The target is a bacterial DUF433 domain-containing protein.

Target sequence: MEVVSKNYISIDPEICSGKPHIVGRRITVPQIAIWHEFMGKSADEIATEYDLSLSEVYAGLVYYFDHRQEMDDLIAESESLVSALIQNTPSKIKLSNSAA

Starting minibinder: SALKLGIKFMKIAVKKGAKKGVQAFDKEIERLRKEDPEAAKTLDKMRDILVALQKIVMKKAKSKKERKRLLKEVAKKPIKAFEAQ

Predicted complex (target, then binder):
């Protein structure tokens, strides 16, 4: 059996804080999901706006649905950071790594 | 400092739209990735916050005009929190 696919998605701790992202770009899988699934942008709109191929956009969506809970957890984490900032709760948000 | 740059880019998003803000973040993050990776990481976290604000605005706003106004409002406290650091 031969598994065939092209690699559009990569994970690197030094890129996008280790989030799954489009190879060679700074556009993450959670971000594509936010635009497409939550904001209602079409794949064509995303591709045009961010200079992506349709293959790249759809690969991001495939990864999102194949890893939905993990991706939804990343989205929720970002929303929690926003909520904490709105409530002016200092020290709950670490923008730099101060733990050595 | 990374915080000053991130605040600048958040203000670009408020004034010129979230797309322009994200583009400004991404250009500077890529420039800093090798030169100052800690600064790039800080900007990346602030960029993620901007994208989360986009989602909140789209859930609440019922028109394009309201989206613009609401982004300015919901970004106000995050920007002040960053300025206080």
């Amino acid at each position: 059996m031969e598994v065939v696919s092209k690699n559009y998605i990569s994970i690197d701790p030094e890129i996008c804080s280790g989030k799954p992202h489009i190879v060679g770009r700074r556009i993450t899988v959670p971000q594509i999901a936010i635009w497409h699934e939550f904001m209602g942008k079409s794949a064509d709109e995303i591709a045009t706006e961010y200079d992506l191929s349709l293959s790249e956009v759809y690969a991001g969506l495939v990864y999102y649905f194949d890893h939905r809970q993990e991706m939804d957890d990343l989205i929720a984490e970002s929303e929690s950071l926003v909520s904490a900032l709105i409530q002016n709760t200092p020290s709950k948000i670490k923008l730099s790594n101060s733990a050595a | 400092s990374a915080l000053k740059l991130g605040i600048k880019f958040m203000k670009i998003a408020v004034k010129k739209g979230a797309k322009k803000g994200v583009q400004a973040f991404d250009k500077e993050i890529e420039r800093l990735r090798k030169e100052d990776p800690e600064a790039a990481k800080t900007l990346d976290k602030m960029r993620d916050i901007l994208v989360a604000l986009q989602k909140i605005v789209m859930k609440k706003a019922k028109s394009k005009k309201e989206r613009k106004r609401l982004l300015k409002e919901v970004a106000k406290k995050p920007i002040k929190a960053f300025e206080a650091q």

All complexes described here are modelled, and the binding outcomes are predicted from them rather than measured.

The first mutant carries T42I, L53I and P78R. In the starting binder, Thr42 hydrogen-bonds to the backbone of target Leu95, Leu53 touches target Val82, and Pro78 rests against target Leu85 and Ile86. Affinity is estimated to be lower than that of the start, which remains the current lead. The mutant cannot be placed reliably, but losing a hydroxyl and putting charge beside nonpolar side chains are plausible costs.

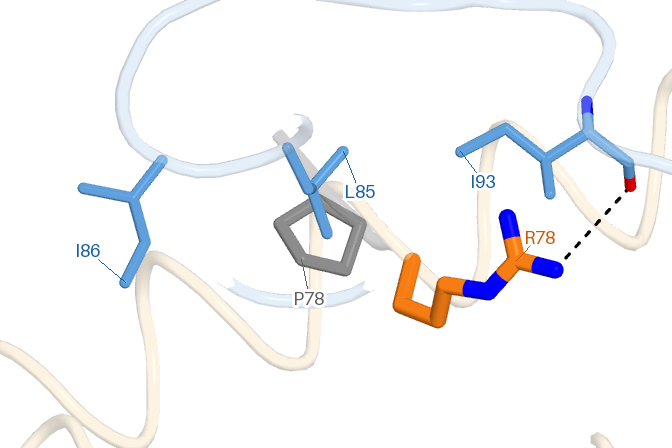
P78R near target Leu85, Ile86 and Ile93, with the old side chain gray, the new one orange and target residues blue. Only one of the repeated predictions is pictured each time, with dashes for its possible hydrogen bonds; the text goes by what most predictions agree on, which may be fewer bonds.

T42W, D44I and Q54I replace the same threonine, Asp44, which contacts target Cys16 and pairs with Arg26, and Gln54, which hydrogen-bonds to target Trp35 and touches Met39. With these substitutions, affinity will probably fall sharply. No dependable complex emerges; stripping out these polar interactions together may be responsible.

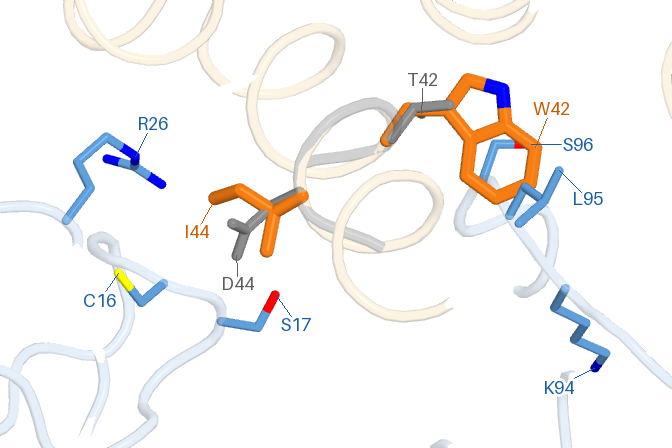
D44I and T42W superposed on the lead's pose, near target Cys16, Arg26 and Leu95.

R33K, D44E and V74D alter Arg33, which lies near the like-charged target Arg26, Asp44, which pairs with that arginine, and Val74, which grazes target Ile86. The predicted result is much tighter binding, and this mutant becomes the current lead. Lys33 lies against target Arg26 and hydrogen-bonds to the Gly24 backbone. Glu44 keeps the salt bridge and adds a hydrogen bond to the target's Cys16 backbone, while Asp74 meets Ile86. Binder Gln23 also gains target Tyr50, and binder Asp26 and Glu30 gain Arg25. A longer acid and less crowding between arginines may help, although no substitution is tested alone.

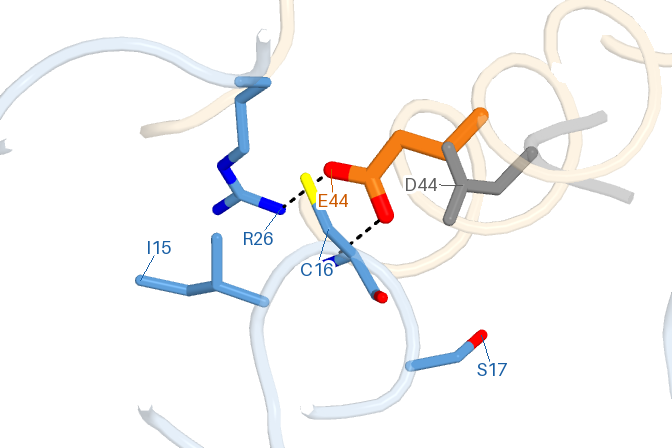
D44E beside target Cys16, Ser17 and Arg26.

M46I and K59M change Met46, which touches target Leu95, and Lys59, which forms a salt bridge with target Glu79. The computed change in binding is a large decrease. The new contacts are uncertain, but methionine cannot preserve the charge pair, and a β-branched isoleucine may fit poorly at position 46.

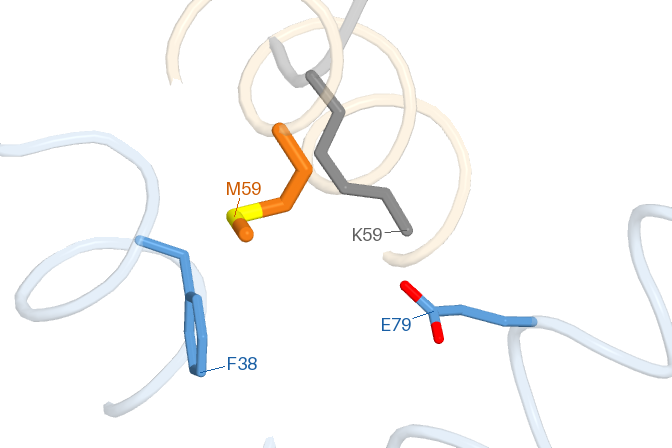
K59M beside target Phe38 and Glu79.

K45I and M58Y affect helix 3 residues that touch target Leu95 and Met39, respectively. Modelled with the target, the mutant seems to bind about as well as the current lead, which is retained. Ile45 contacts target Lys94 and Leu95, while Tyr58 adds target Phe38 and a hydrogen bond to the Met39 backbone. Both sites appear tolerant, though the added contacts bring no evident benefit.

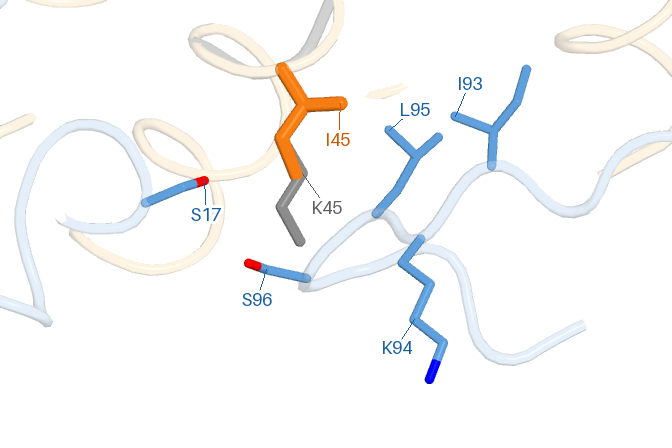
K45I beside target Lys94 and Leu95.

I56K and A81V replace Ile56, lying against target Glu79 and Val82, and Ala81, against target Pro90. With both in place, the target is predicted to be engaged far worse than by the current lead. The geometry is unresolved; lysine may be a poor partner for Val82, or valine too bulky beside Pro90.

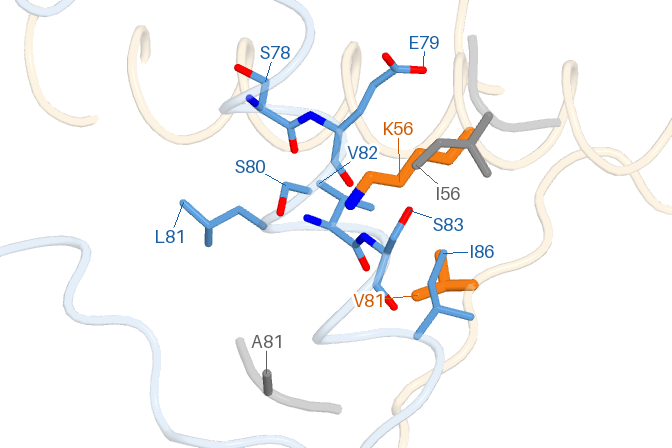
A81V and I56K superposed on the lead's pose, with target Glu79, Val82 and Ile86.

K59R and P78W revisit the lysine paired with target Glu79 and the proline touching target Leu85. Estimated affinity is far below that of the current lead, and no reliable arrangement is found. Since arginine preserves the charge, the bulky tryptophan is a reasonable suspect, but the effects are not separated.

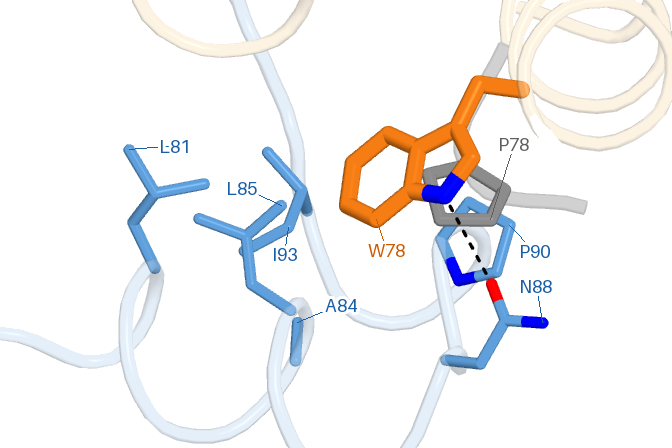
P78W near target Leu85, Pro90 and Ile93.

D26Q, T42E and I49A alter Asp26, which pairs with target Arg25 and touches Ile27, Thr42, bonded to the target's Leu95 backbone, and Ile49, against target Val82. Affinity will probably drop steeply. The complex is too uncertain to read, though alanine would cover less of Val82 and glutamate cannot mimic the threonine hydroxyl.

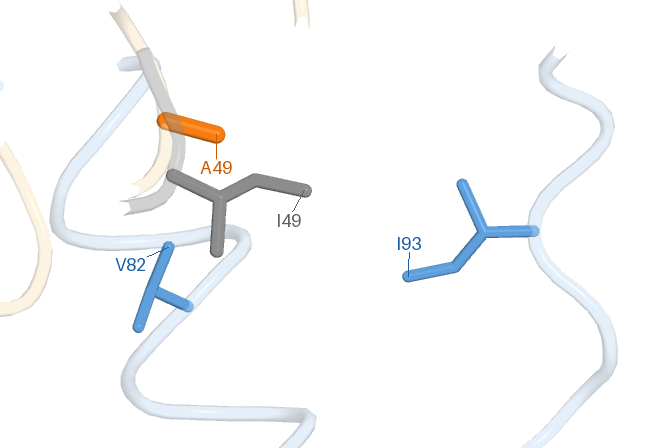
I49A superposed on the lead's pose, near target Val82 and Ile93.

V22I and K41R modify Val22, nestled against target Trp35 and Tyr50, and Lys41, paired with target Glu14. Together they produce much weaker predicted binding. Both new residues keep those partners, but binder Gln23 loses target Tyr50, and contacts from binder Asp26 and Glu30 to target Arg25 are lost. Extra bulk at position 22 may nudge helix 2 away.

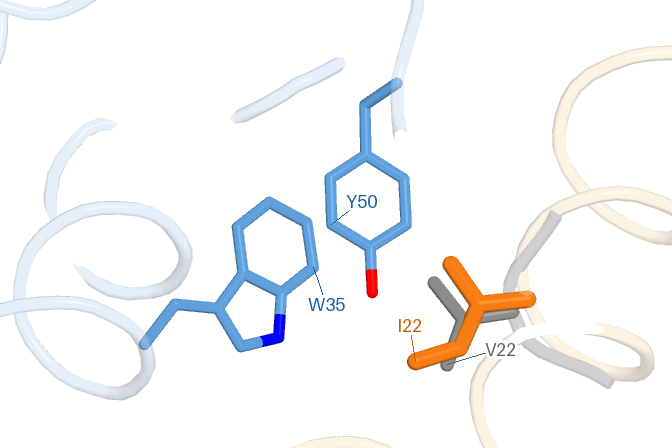
V22I beside target Trp35 and Tyr50.

E44L, D48E and A81R replace Glu44, bound to target Cys16 and Arg26, Asp48, bound to target Lys19 and Gln31, and Ala81, beside target Pro90. A large decrease in binding is computed, with no trustworthy placement. As with D44I, removing the acid that faces Arg26 probably contributes.

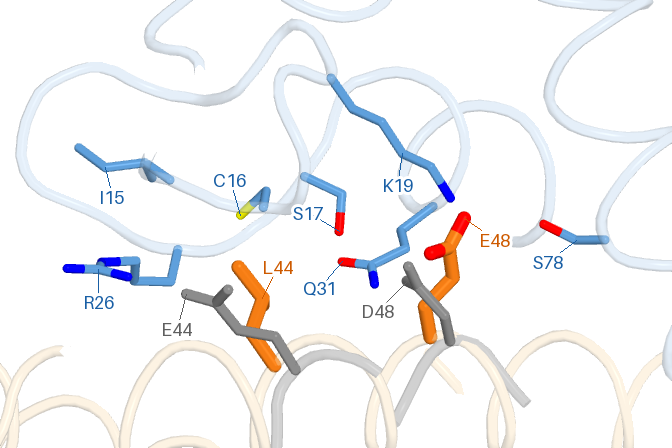
E44L and D48E superposed on the lead's pose, near target Cys16, Lys19, Arg26 and Gln31.

L53F, Q54N and I56R change Leu53 and Ile56, both touching target Val82, and Gln54, hydrogen-bonded to target Trp35. In the modelled complex, this mutant appears to be a much weaker binder. It sits differently, with Phe53 against target Val82, Ile86 and Ile93, while Asn54 and Arg56 only skim target Ser96 and Glu79, respectively. The shorter amide and altered nonpolar surface may no longer hold helix 3 in its former position.

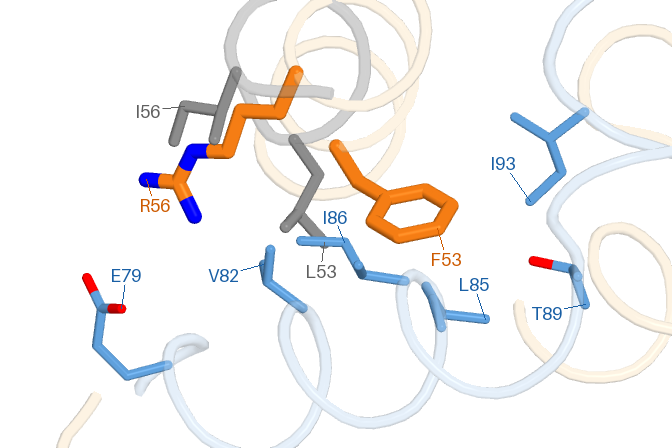
L53F and I56R near target Glu79, Val82 and Ile86, with the lead superposed on the mutant's pose.

V22L and T42W replace the valine against target Trp35 and Tyr50 and the threonine bonded to target Leu95. With these in place, the target is expected to be held far less well. Leu22 makes only glancing contact, and Trp42 touches target Ala99 instead of making the backbone bond. Binder Gln23 loses target Glu49 and Tyr50, and binder Asp26 loses its salt bridge, again suggesting that a larger residue 22 unsettles helix 2.

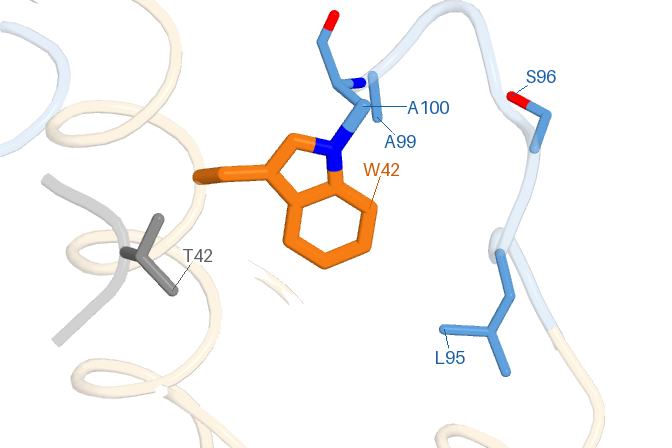
T42W near target Leu95 and Ala99.

Q23N, K33W and K77Y replace residues that hydrogen-bond to the target backbone at Glu49, Gly24 and Ile86, respectively. Affinity is estimated to be close to that of the current lead, which stands. Asn23 keeps its bond; Trp33 and Tyr77 lose theirs but lie against target Arg26 and the Leu85–Ile86 pair, respectively. Aromatic packing may offset the lost polar contacts, which include the salt bridge from binder Asp26.

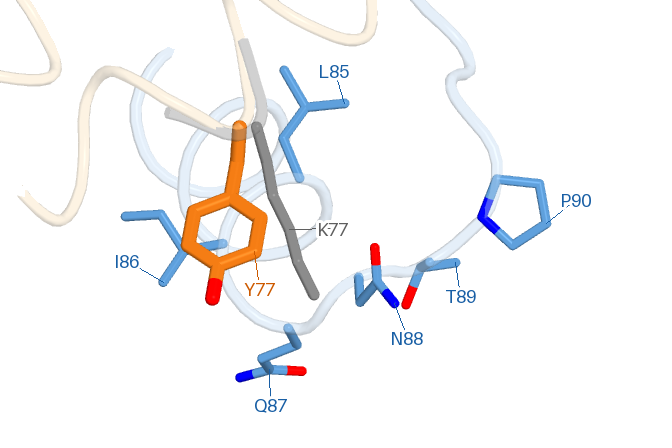
K77Y beside target Leu85, Ile86 and Asn88.

D26E and L53F enlarge the acid paired with target Arg25 and the leucine touching target Val82. Affinity will probably decrease. Both new residues keep their partners, but binder Asp74 loses contact with target Ile86 and binder Lys77 loses its hydrogen bond there. The phenyl ring may displace neighbouring helix 4.

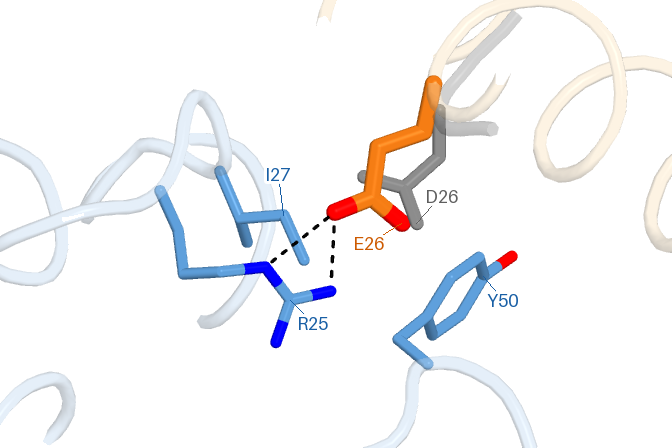
D26E beside target Arg25, Ile27 and Tyr50.

A52P and A84G replace Ala52, which sits against target Ser78 and Val82, and Ala84, which has no persistent target contact. The pair yields much weaker predicted binding. No binding mode is well defined; proline in the middle of helix 3 probably distorts it, and glycine may loosen the end of helix 4.

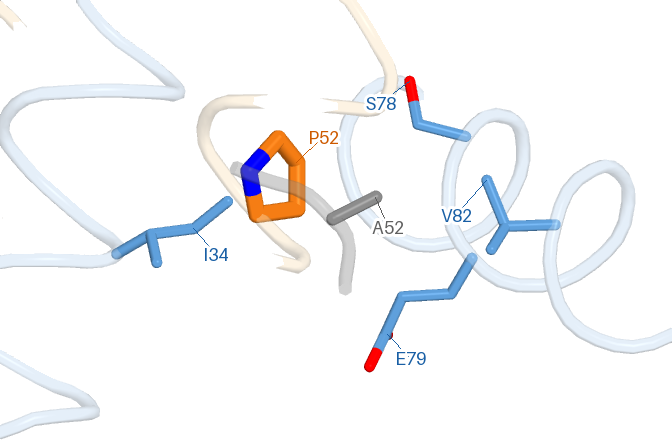
A52P superposed on the lead's pose, near target Ser78 and Val82.

I56Q, M58L and F82I alter Ile56, against target Glu79 and Val82, Met58, against target Met39, and Phe82, against target Leu95. The computed effect is a large loss of binding. The new contacts cannot be assigned, but the result fits a preference for a nonpolar residue 56, as the lysine and arginine mutants also suggest.

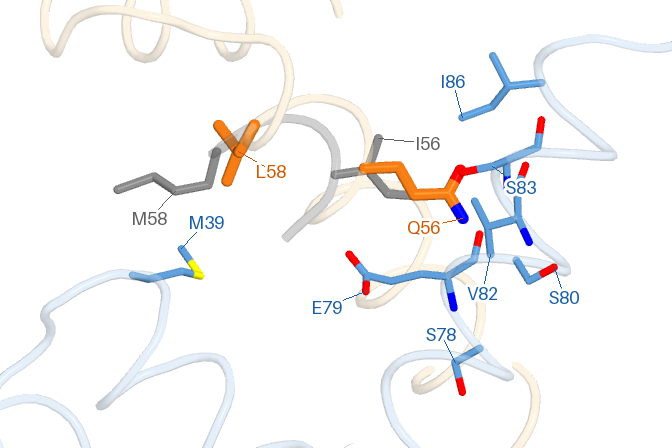
I56Q and M58L superposed on the lead's pose, near target Met39, Glu79 and Val82.

I29Y, M58F and Q85E change Ile29, against target Arg26, Met58, against target Met39, and the terminal Gln85, which brushes target Lys92, Ile93 and Leu95. As modelled, the mutant seems to bind far more weakly. Tyr29 hydrogen-bonds to target Arg26, Phe58 adds target Phe38, and Glu85 meets target Leu95. However, binder Glu30 loses its interactions with target Arg25 and the Arg26 backbone, perhaps because the adjacent tyrosine disturbs it.

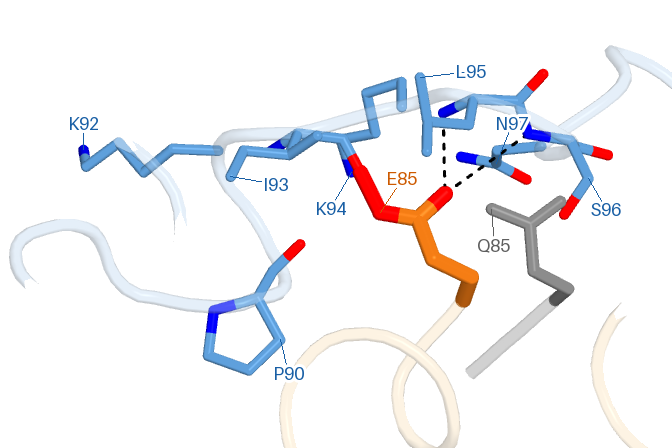
Q85E near target Lys92, Ile93 and Leu95.

K19E and D26Q replace binder Lys19, which touches target Glu49, and Asp26, which pairs with target Arg25. With both in place, the target is predicted to be engaged better than by the current lead, and the substitutions are kept. Glu19 forms a salt bridge with target Lys41, while Gln26 trades the charge pair for a hydrogen bond to the target's Arg26 backbone. Either could account for the gain. D26Q also accompanies T42E and I49A above, so those two are the likelier causes of that mutant's decline.

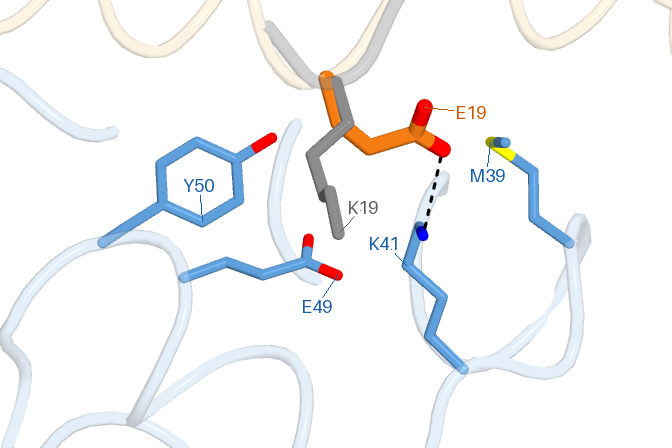
K19E near target Lys41, Glu49 and Tyr50.

This last mutant is the best design overall. It carries K19E, D26Q, R33K, D44E and V74D and is predicted to bind far better than the start.

Final sequence: SALKLGIKFMKIAVKKGAEKGVQAFQKEIERLKKEDPEAAKTLEKMRDILVALQKIVMKKAKSKKERKRLLKEDAKKPIKAFEAQ

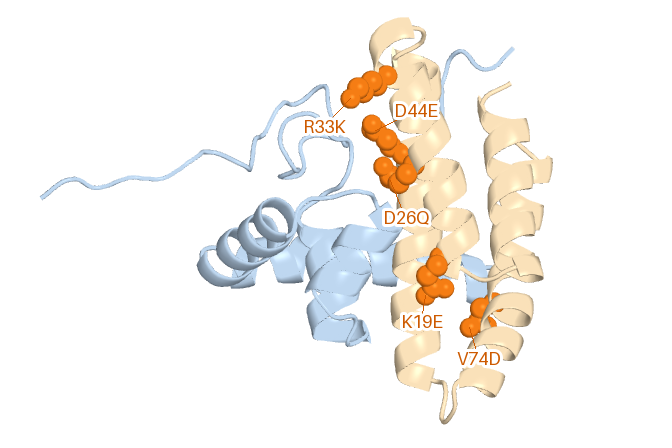
The final complex, with the target pale blue, the binder pale orange and side chains that differ from the start as orange spheres.

The predictions favor an interface centred on binder helix 3, although mutants change several residues at once and individual preferences are inferred. Its charges should complement the target's: Lys41 for target Glu14, Glu44 for target Arg26, Asp48 for target Lys19, and Lys55 and Lys59 for target Glu79. Binder Thr42 and Gln54 supply hydrogen bonds to the target's Leu95 backbone and Trp35. Aliphatic Ile49, Leu53 and Ile56, with a small Ala52, cover the patch around target Val82.

On helix 2, the models favor an acid at position 19, a compact valine at 22, and polar residues at 23, 26, 30 and 33 that reach the target backbone. On helix 4, they favor keeping Asp74, Lys77 and Pro78 against target Leu85 and Ile86. Binder positions 23, 33, 45, 58 and 77 accept some substitutions without predicted gain. The predictions argue against replacing Thr42, adding bulk at 22, 29, 53 or 78, making 44 nonpolar or 56 polar, and putting proline within helix 3. A new local contact appears to be worth little if it costs interactions elsewhere.